# Side-chain edits in a minibinder directed at a Portibacter DUF2383 protein

Target, a DUF2383 domain-containing protein from Portibacter: MDTIEIRSVLQDLIIRLKDAEEGFTTIANGTRDVKLEKWCRKFAEDRHEMHSELEEYSQSLSGDPTVKTSILGEMHRLFINFKLNFVDSDIPGLVDEIERGASKLLKDYENALASVELPTDILSTFISHKTVIEVELERMLEMKKNYLTPK

Starting design, a helical minibinder of 92 residues: MVEEIKKKAEKISDDDKEEFAYMLDYMGKQGLSVDEIVELILKRMGDDSEKLLELIFILKEVAKSGIESISKKLKKAIKKIVKQLEKYLKEN

A model of the two together, with the target as the first chain:
């Protein structure tokens, strides 16, 4: 088992999770829709818990304290703000971005699982994270239907 | 330092290249000019020269990619964005 590869995989996922947390926070801070705000704050909390769990594993392997957001994350937050300001009131469009982000994160987890053999406890944690993200993606689809269906 | 940023940018996956292209293409199709897109980028990242330099290297990788989903028109727009960002770094 290559500790350097495991650490690299953990750091990459931690970055992605921090980007996701900040993305959801950006939507929550910018939206006027009370329900969308509430869901995005919960999704941000879940992402925070996820990267905190991975940070604990990363620290136990190397004691490395540092985690940065990525340029992709910065660009994505710019894009979210563009949509909030330019395509205001397009809640289905914002939910589409949330769905794209969740689907990409699931792919990142799948790629990580395929790229290195992981200790059992780390493997279980990745599967748990994927399950949470999958459940939340289903809720995003339900939320989208509610915004597209008049009362 | 510059070489480290360049190497980091060169490791970008094809999936990530497509994400950058999607966002830029979307903004252009909503009517934003190259100048306006650059203005948004500089408003967010203009005070962090390392981030801006990393973005420049990434966009160069996107523009030279062989990914079929990224149109020639979009690659031309991305090259114009890169030139404006490089000019900004030179002047600041």
């Amino acid at each position: 088992m290559d500790t350097i590869e495991i650490r690299s995989v953990l750091q990459d996922l931690i970055i992605r999770l921090k980007d996701a947390e900040e993305g959801f926070t950006t939507i929550a801070n910018g939206t006027r829709d009370v329900k969308l705000e509430k869901w995005c704050r919960k999704f941000a909390e879940d992402r925070h818990e996820m990267h905190s769990e991975l940070e604990e594993y990363s620290q136990s392997l190397s004691g490395d304290p540092t985690v940065k957001t990525s340029i992709l994350g910065e660009m994505h937050r710019l894009f979210i703000n563009f949509k909030l300001n330019f395509v205001d009131s397009d809640i289905p469009g914002l939910v589409d971005e949330i769905e794209r982000g969740a689907s990409k994160l699931l792919k990142d987890y799948e790629n990580a699982l395929a790229s290195v053999e992981l200790p059992t406890d780390i493997l279980s944690t990745f599967i748990s994270h994927k399950t949470v993200i999958e459940v939340e993606l289903e809720r995003m689809l339900e939320m989208k239907k509610n915004y597209l269906t008049p009362k | 330092m510059v070489e480290e940023i360049k190497k980091k940018a060169e490791k970008i996956s094809d999936d990530d290249k497509e994400e950058f292209a999607y966002m830029l293409d979307y903004m252009g199709k909503q009517g934003l000019s190259v100048d306006e897109i650059v203005e948004l980028i500089l408003k967010r990242m203009g005070d962090d020269s390392e981030k801006l330099l990393e973005l420049i290297f990434i966009l160069k990788e996107v523009a030279k990619s062989g990914i079929e989903s990224i149109s020639k028109k979009l690659k031309k727009a991305i090259k114009k964005i890169v030139k404006q960002l490089e000019k900004y770094l030179k002047e600041n």

The site was a helical surface on which target Ile71, Leu72, Met75, Leu78, Phe79 and Phe82 formed a hydrophobic strip, bordered by Glu74 and by a basic cluster of Arg16, Arg100, Lys104 and Lys107. Helix 2 of the starting binder met the cluster with acidic side chains and the strip with mostly aromatic and aliphatic ones, while helices 3 and 4 added contacts around target Ile71, Glu74 and Leu78.

Every structure and binding outcome described here was predicted by computation, not measured. Each candidate was built from, and compared with, the current lead, meaning the best design up to that point.

## 1. Asp16Gly

Asp16Gly gave a poorer predicted binder than the starting design. The aspartate had formed salt bridges with target Arg16 and Lys104 and rested against Leu72, which glycine only grazed. Lost charge pairing probably explained the result, although glycine also tends to destabilize helices.

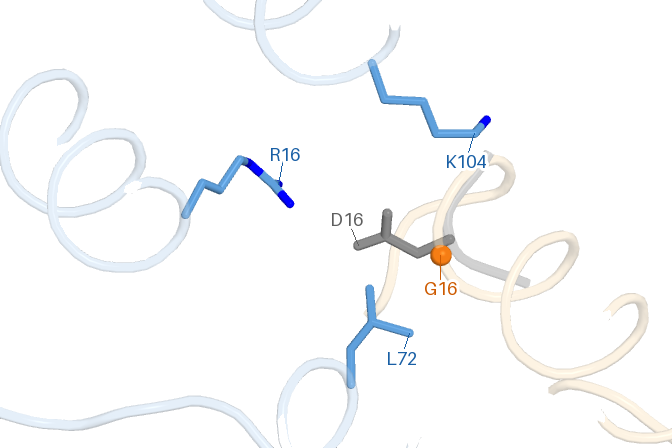
Asp16Gly, with the old side chain in gray, the new residue in orange and target Arg16, Leu72 and Lys104 in blue. Dashes in these pictures mark polar contacts in a single prediction; the text follows the consensus of the predictions, so the two can differ.

## 2. Glu19Asp

The Glu19Asp candidate was a better predicted binder and became the current lead. The shorter acid on helix 2 kept the salt bridge to target Arg100 and lay against Leu72 instead of Lys104. With one methylene fewer, it may have made the same charge pair at a lower cost in flexibility.

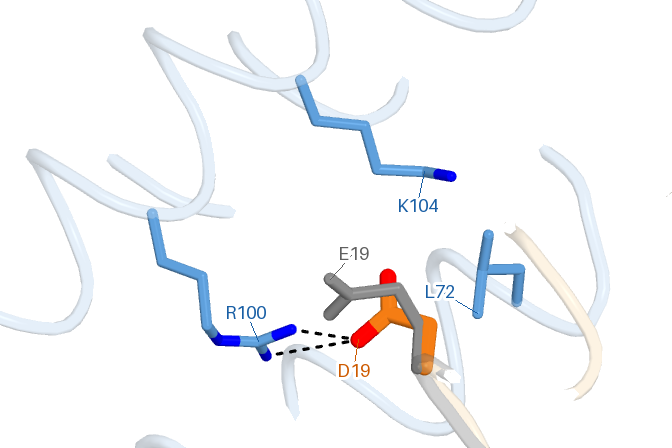
Glu19Asp beside target Leu72, Arg100 and Lys104.

## 3. Asp15Phe/Glu54Asp

Asp15Phe/Glu54Asp was a poorer predicted binder than the current lead. On helix 2, Phe15 replaced a salt bridge to target Lys107 with packing against Lys104 and Lys107, while residue 54 on helix 4 stayed against target Ile71. The missing charge pair was a plausible cause, but neither edit was examined alone.

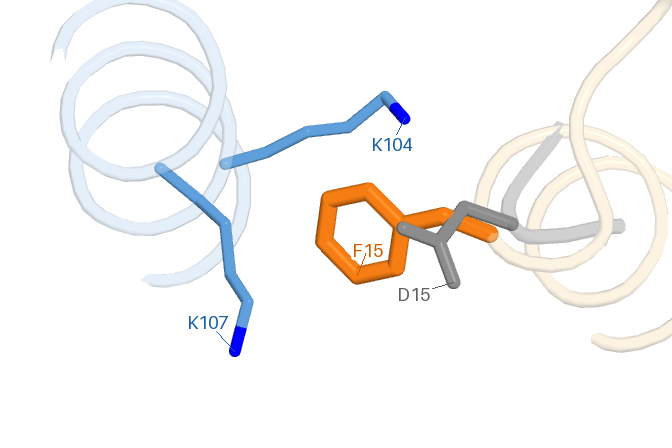
Asp15Phe with target Lys104 and Lys107.

## 4. Asp19Arg

Asp19Arg produced a far poorer predicted binder. The arginine gained a hydrogen bond to target His76 and a salt bridge to Glu97, but placed a positive charge beside Arg100, the aspartate's former partner. Binder Asp15 and Asp16 also lost their salt bridges, suggesting that the reversal disturbed the whole acidic patch.

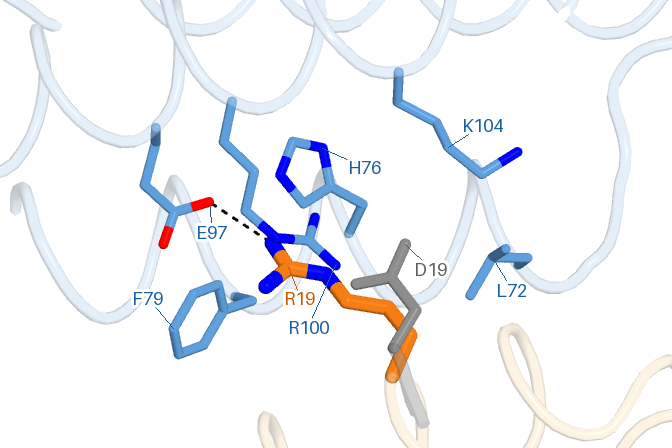
Asp19Arg among target Leu72, His76, Phe79, Glu97, Arg100 and Lys104.

## 5. Tyr22Gln/Lys51Phe

With Tyr22Gln/Lys51Phe, the design became a much poorer predicted binder. Tyr22 on helix 2 had lain against target Phe79 and Arg100, whereas glutamine found no lasting partner. On helix 4, Phe51 still touched target Ile71 and Glu74 but could not keep the salt bridge to the latter. Either loss could have contributed.

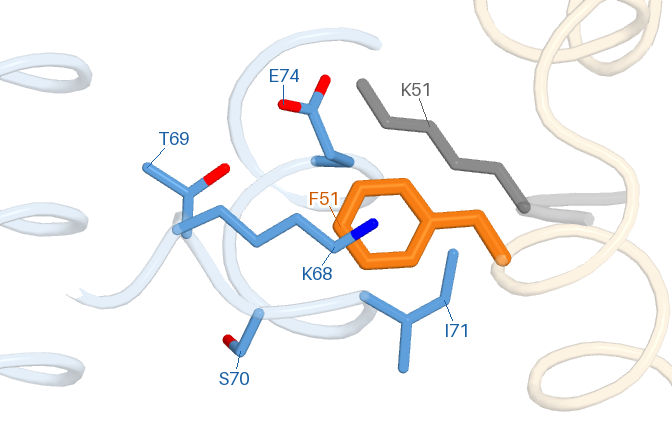
Lys51Phe near target Lys68, Thr69, Ser70, Ile71 and Glu74.

## 6. Tyr88Phe

Tyr88Phe left predicted binding essentially unchanged and was not retained. Neither ring at this helix 5 position engaged the target consistently, so the hydroxyl appeared to matter little to the interface.

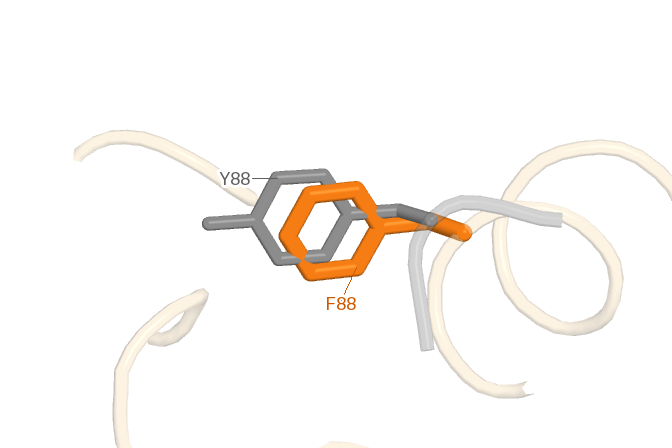
Tyr88Phe, with no target residue near enough to be drawn.

## 7. Asp19Glu/Leu32Gln

Asp19Glu/Leu32Gln yielded a far poorer predicted binder. Glu19 kept the salt bridge to target Arg100 and reached His76 and Lys104, but left Leu72. In the loop after helix 2, Gln32 remained against target Phe82. The decline exceeded that expected from simply undoing candidate 2, suggesting that a polar amide suited this aromatic neighbor less well than leucine.

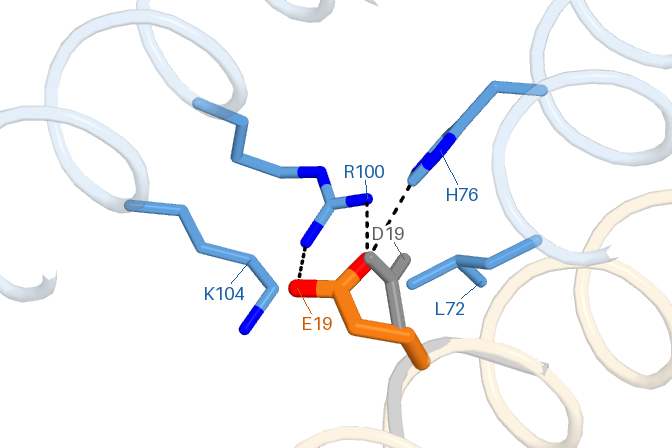
Asp19Glu with target Leu72, His76, Arg100 and Lys104.

## 8. Asp19Tyr/Arg44Gln

The Asp19Tyr/Arg44Gln candidate was a poorer predicted binder. Tyr19 formed hydrogen bonds to target His76 and Glu97 but gave up the Arg100 salt bridge, and binder Asp16 lost its charge pairs too. On helix 3, Gln44 held target Glu74 by a hydrogen bond without the former salt bridge. The new bonds apparently did not offset the lost ionic interactions.

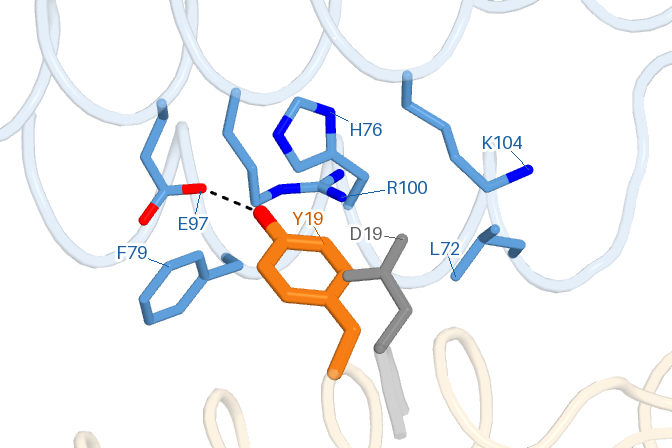
Asp19Tyr among target Leu72, His76, Phe79, Glu97, Arg100 and Lys104.

## 9. Met27Gly/Ile41Met

Met27Gly/Ile41Met resulted in a much poorer predicted binder. Met27 had spanned target Leu78, Phe79 and Phe82; glycine kept none of these contacts, and binder Tyr26 also parted from target Phe82. On helix 3, Met41 reached target Met75 as well as Leu78. Uncovering the hydrophobic strip, perhaps with a weakened helix 2, seemed the likelier source of harm.

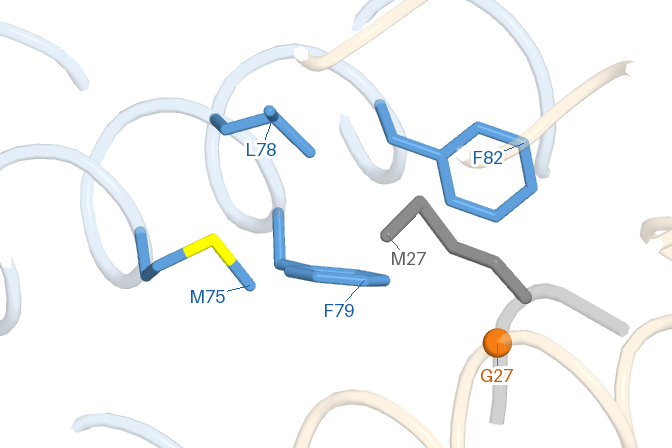
Met27Gly facing target Met75, Leu78, Phe79 and Phe82.

## 10. Met45Arg

Met45Arg made the design a poorer predicted binder. This helix 3 residue exchanged packing against target Glu74 for a salt bridge with it. Nearby packing shifted: target Met75 lost binder Leu24 but gained Ile41 and Leu55, and target Ile71 lost binder Ile58. As binder Arg44 and Lys51 already paired with that glutamate, another cation may have offered little.

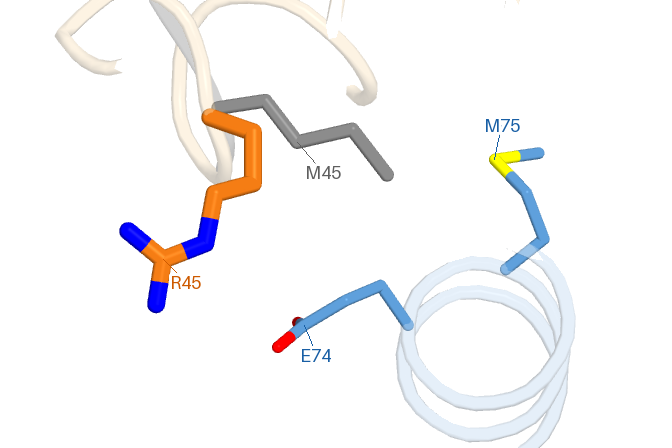
Met45Arg beside target Glu74 and Met75.

## 11. Glu91Asp

Glu91Asp gave a comparable predicted binder, and the current lead stood. The edit preserved the charge at a helix 5 position that had no persistent contact with the target in either form.

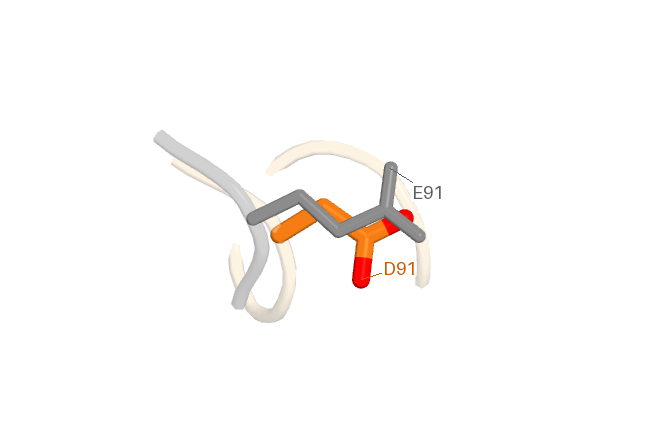
Glu91Asp, with no target residue within drawing distance.

## 12. Tyr26Phe/Leu55Asp

Tyr26Phe/Leu55Asp was a poorer predicted binder. Phe26 preserved the ring's contacts with target Phe79, Phe82 and Lys83. On helix 4, Asp55 stayed against target Ile71 and added a hydrogen bond to its backbone, but binder Phe20 lost that isoleucine and binder Asp15 lost its salt bridge. A carboxylate against the hydrophobic strip was the more probable liability, though the edits were not separated.

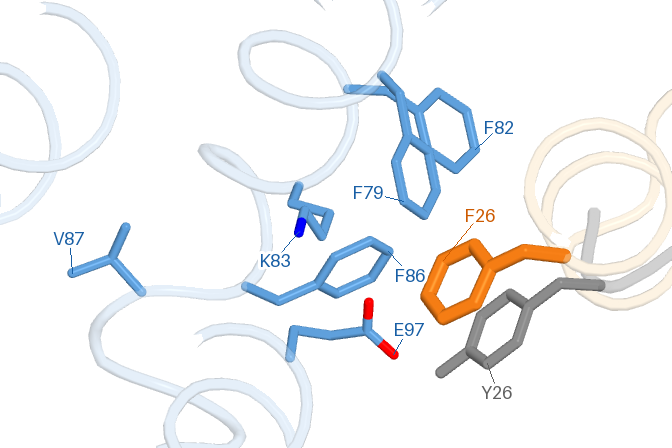
Tyr26Phe with target Phe79, Phe82, Lys83, Phe86, Val87 and Glu97.

## 13. Tyr22Leu

Tyr22Leu led to a poorer predicted binder. Leucine lost the tyrosine's contact with target Phe79 and only brushed Arg100, while binder Met27 also withdrew from target Phe79. Together with the glutamine of candidate 5, this suggested that the position needed the reach and flat face of an aromatic ring.

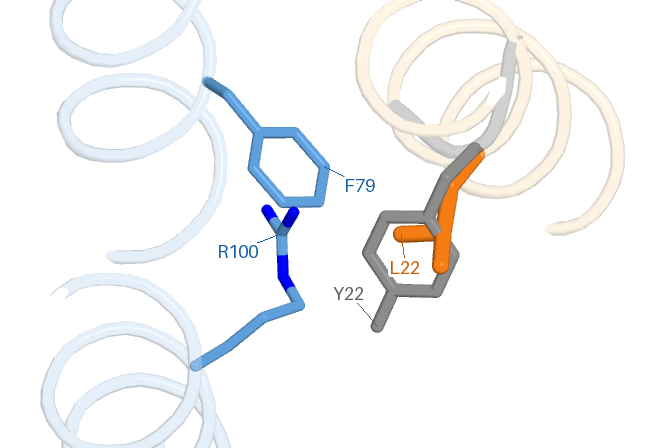
Tyr22Leu beside target Phe79 and Arg100.

## 14. Met23Asn/Met27Tyr

The Met23Asn/Met27Tyr candidate was a far poorer predicted binder. Asn23 kept target Phe79 and formed a hydrogen bond to Lys83, but lost Met75 and His76. Tyr27 retained target Phe79 and Phe82, while its packing on Leu78 gave way to a backbone hydrogen bond. The flexible methionines probably fitted this nonpolar surface better, although their individual shares remained unresolved.

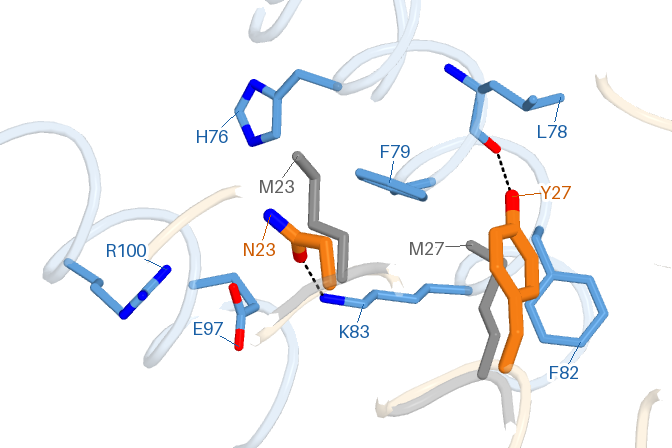
Met23Asn/Met27Tyr with target His76, Leu78, Phe79, Phe82, Lys83, Glu97 and Arg100.

## 15. Arg44Ala/Ile58Thr

Arg44Ala/Ile58Thr gave a better predicted binder, and both edits joined Glu19Asp in the current lead. Ala44 gave up the arginine's bonds to target Glu74 and most of its contact with Leu78, but also removed a positive charge from beside target Arg77. On helix 4, Thr58 only skimmed target Ile71, where isoleucine had packed, and binder Asp19 gained a hydrogen bond to target His76. Relief of repulsion may have helped, but the contacts did not fully explain the gain, and neither edit could be credited alone.

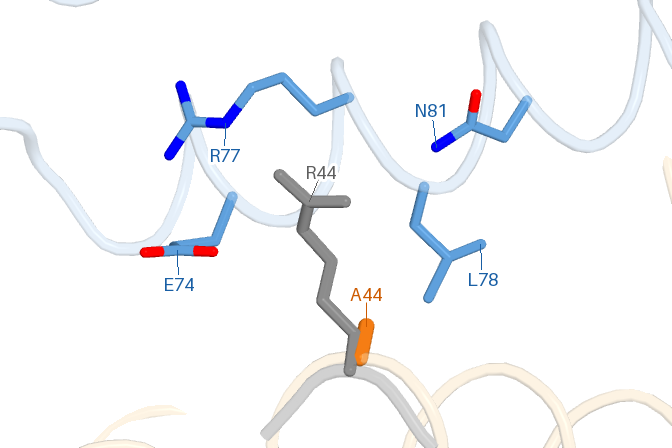
Arg44Ala near target Glu74, Arg77, Leu78 and Asn81.

## 16. Leu42Ile

With Leu42Ile, predicted binding stayed about level, and the edit was not carried forward. Neither isomer at this helix 3 position made stable contact with the target. The hydrogen bond from binder Asp19 to target His76 disappeared, implying that it contributed little.

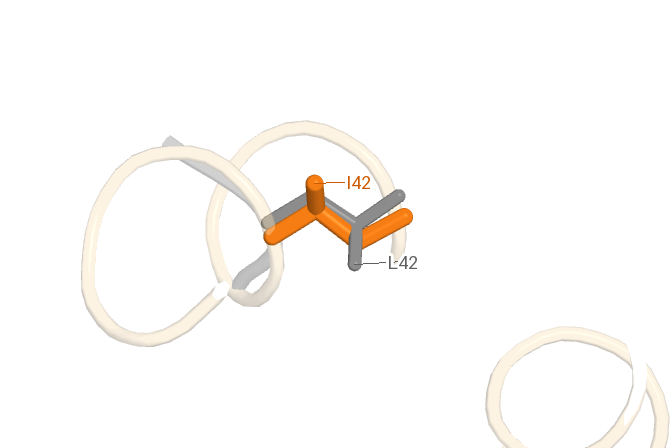
Leu42Ile, with no target residue close enough to show.

## 17. Met23Ile

Met23Ile produced a poorer predicted binder. Isoleucine kept target Met75 and Phe79 but no longer reached His76, which also lost its hydrogen bond with binder Asp19. Binder Leu24 separated from target Met75 as well. Hydrophobicity alone thus appeared insufficient, and the length of the unbranched methionine probably mattered.

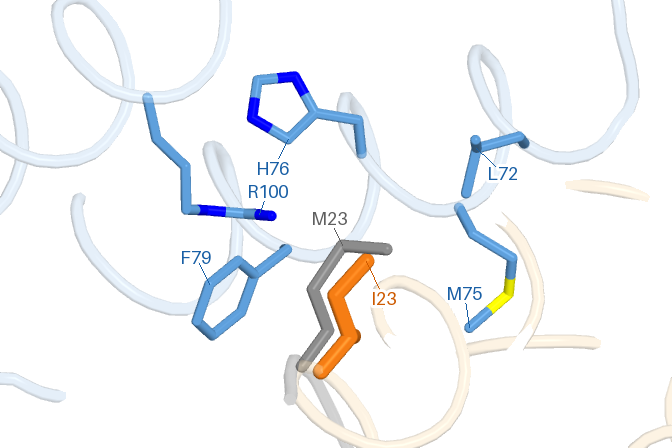
Met23Ile among target Leu72, Met75, His76, Phe79 and Arg100.

## The final design and the preferences of the site

The best design was candidate 15, carrying Glu19Asp/Arg44Ala/Ile58Thr. It was a far better predicted binder than the starting design, and its interface was modelled with confidence.

Final sequence: MVEEIKKKAEKISDDDKEDFAYMLDYMGKQGLSVDEIVELILKAMGDDSEKLLELIFTLKEVAKSGIESISKKLKKAIKKIVKQLEKYLKEN

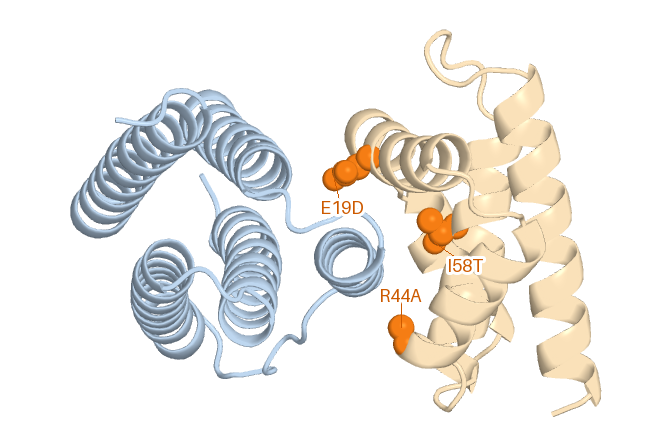
The final complex, with the target in pale blue, the binder in pale orange and side chains that differ from the start as orange spheres.

The predictions favored an interface carried by binder helix 2. Acids at positions 15, 16 and 19 matched the target's basic cluster, with aspartate preferred at 19. Along the hydrophobic strip, they favored an aromatic ring at 22 and long, flexible, nonpolar side chains at 23 and probably 27. Binder Phe20, Leu24 and Tyr26 also covered the strip, although their importance was not isolated.

Around this core, paired edits pointed more tentatively to nonpolar residues at binder positions 32 and 55, lysine at 51, and a small, uncharged residue at 44 together with threonine at 58. The predictions disfavored arginine at 19 or 45, glycine at the helix 2 contact positions tried, and designs that gained hydrogen bonds at the expense of hydrophobic packing or of salt bridges to the basic cluster.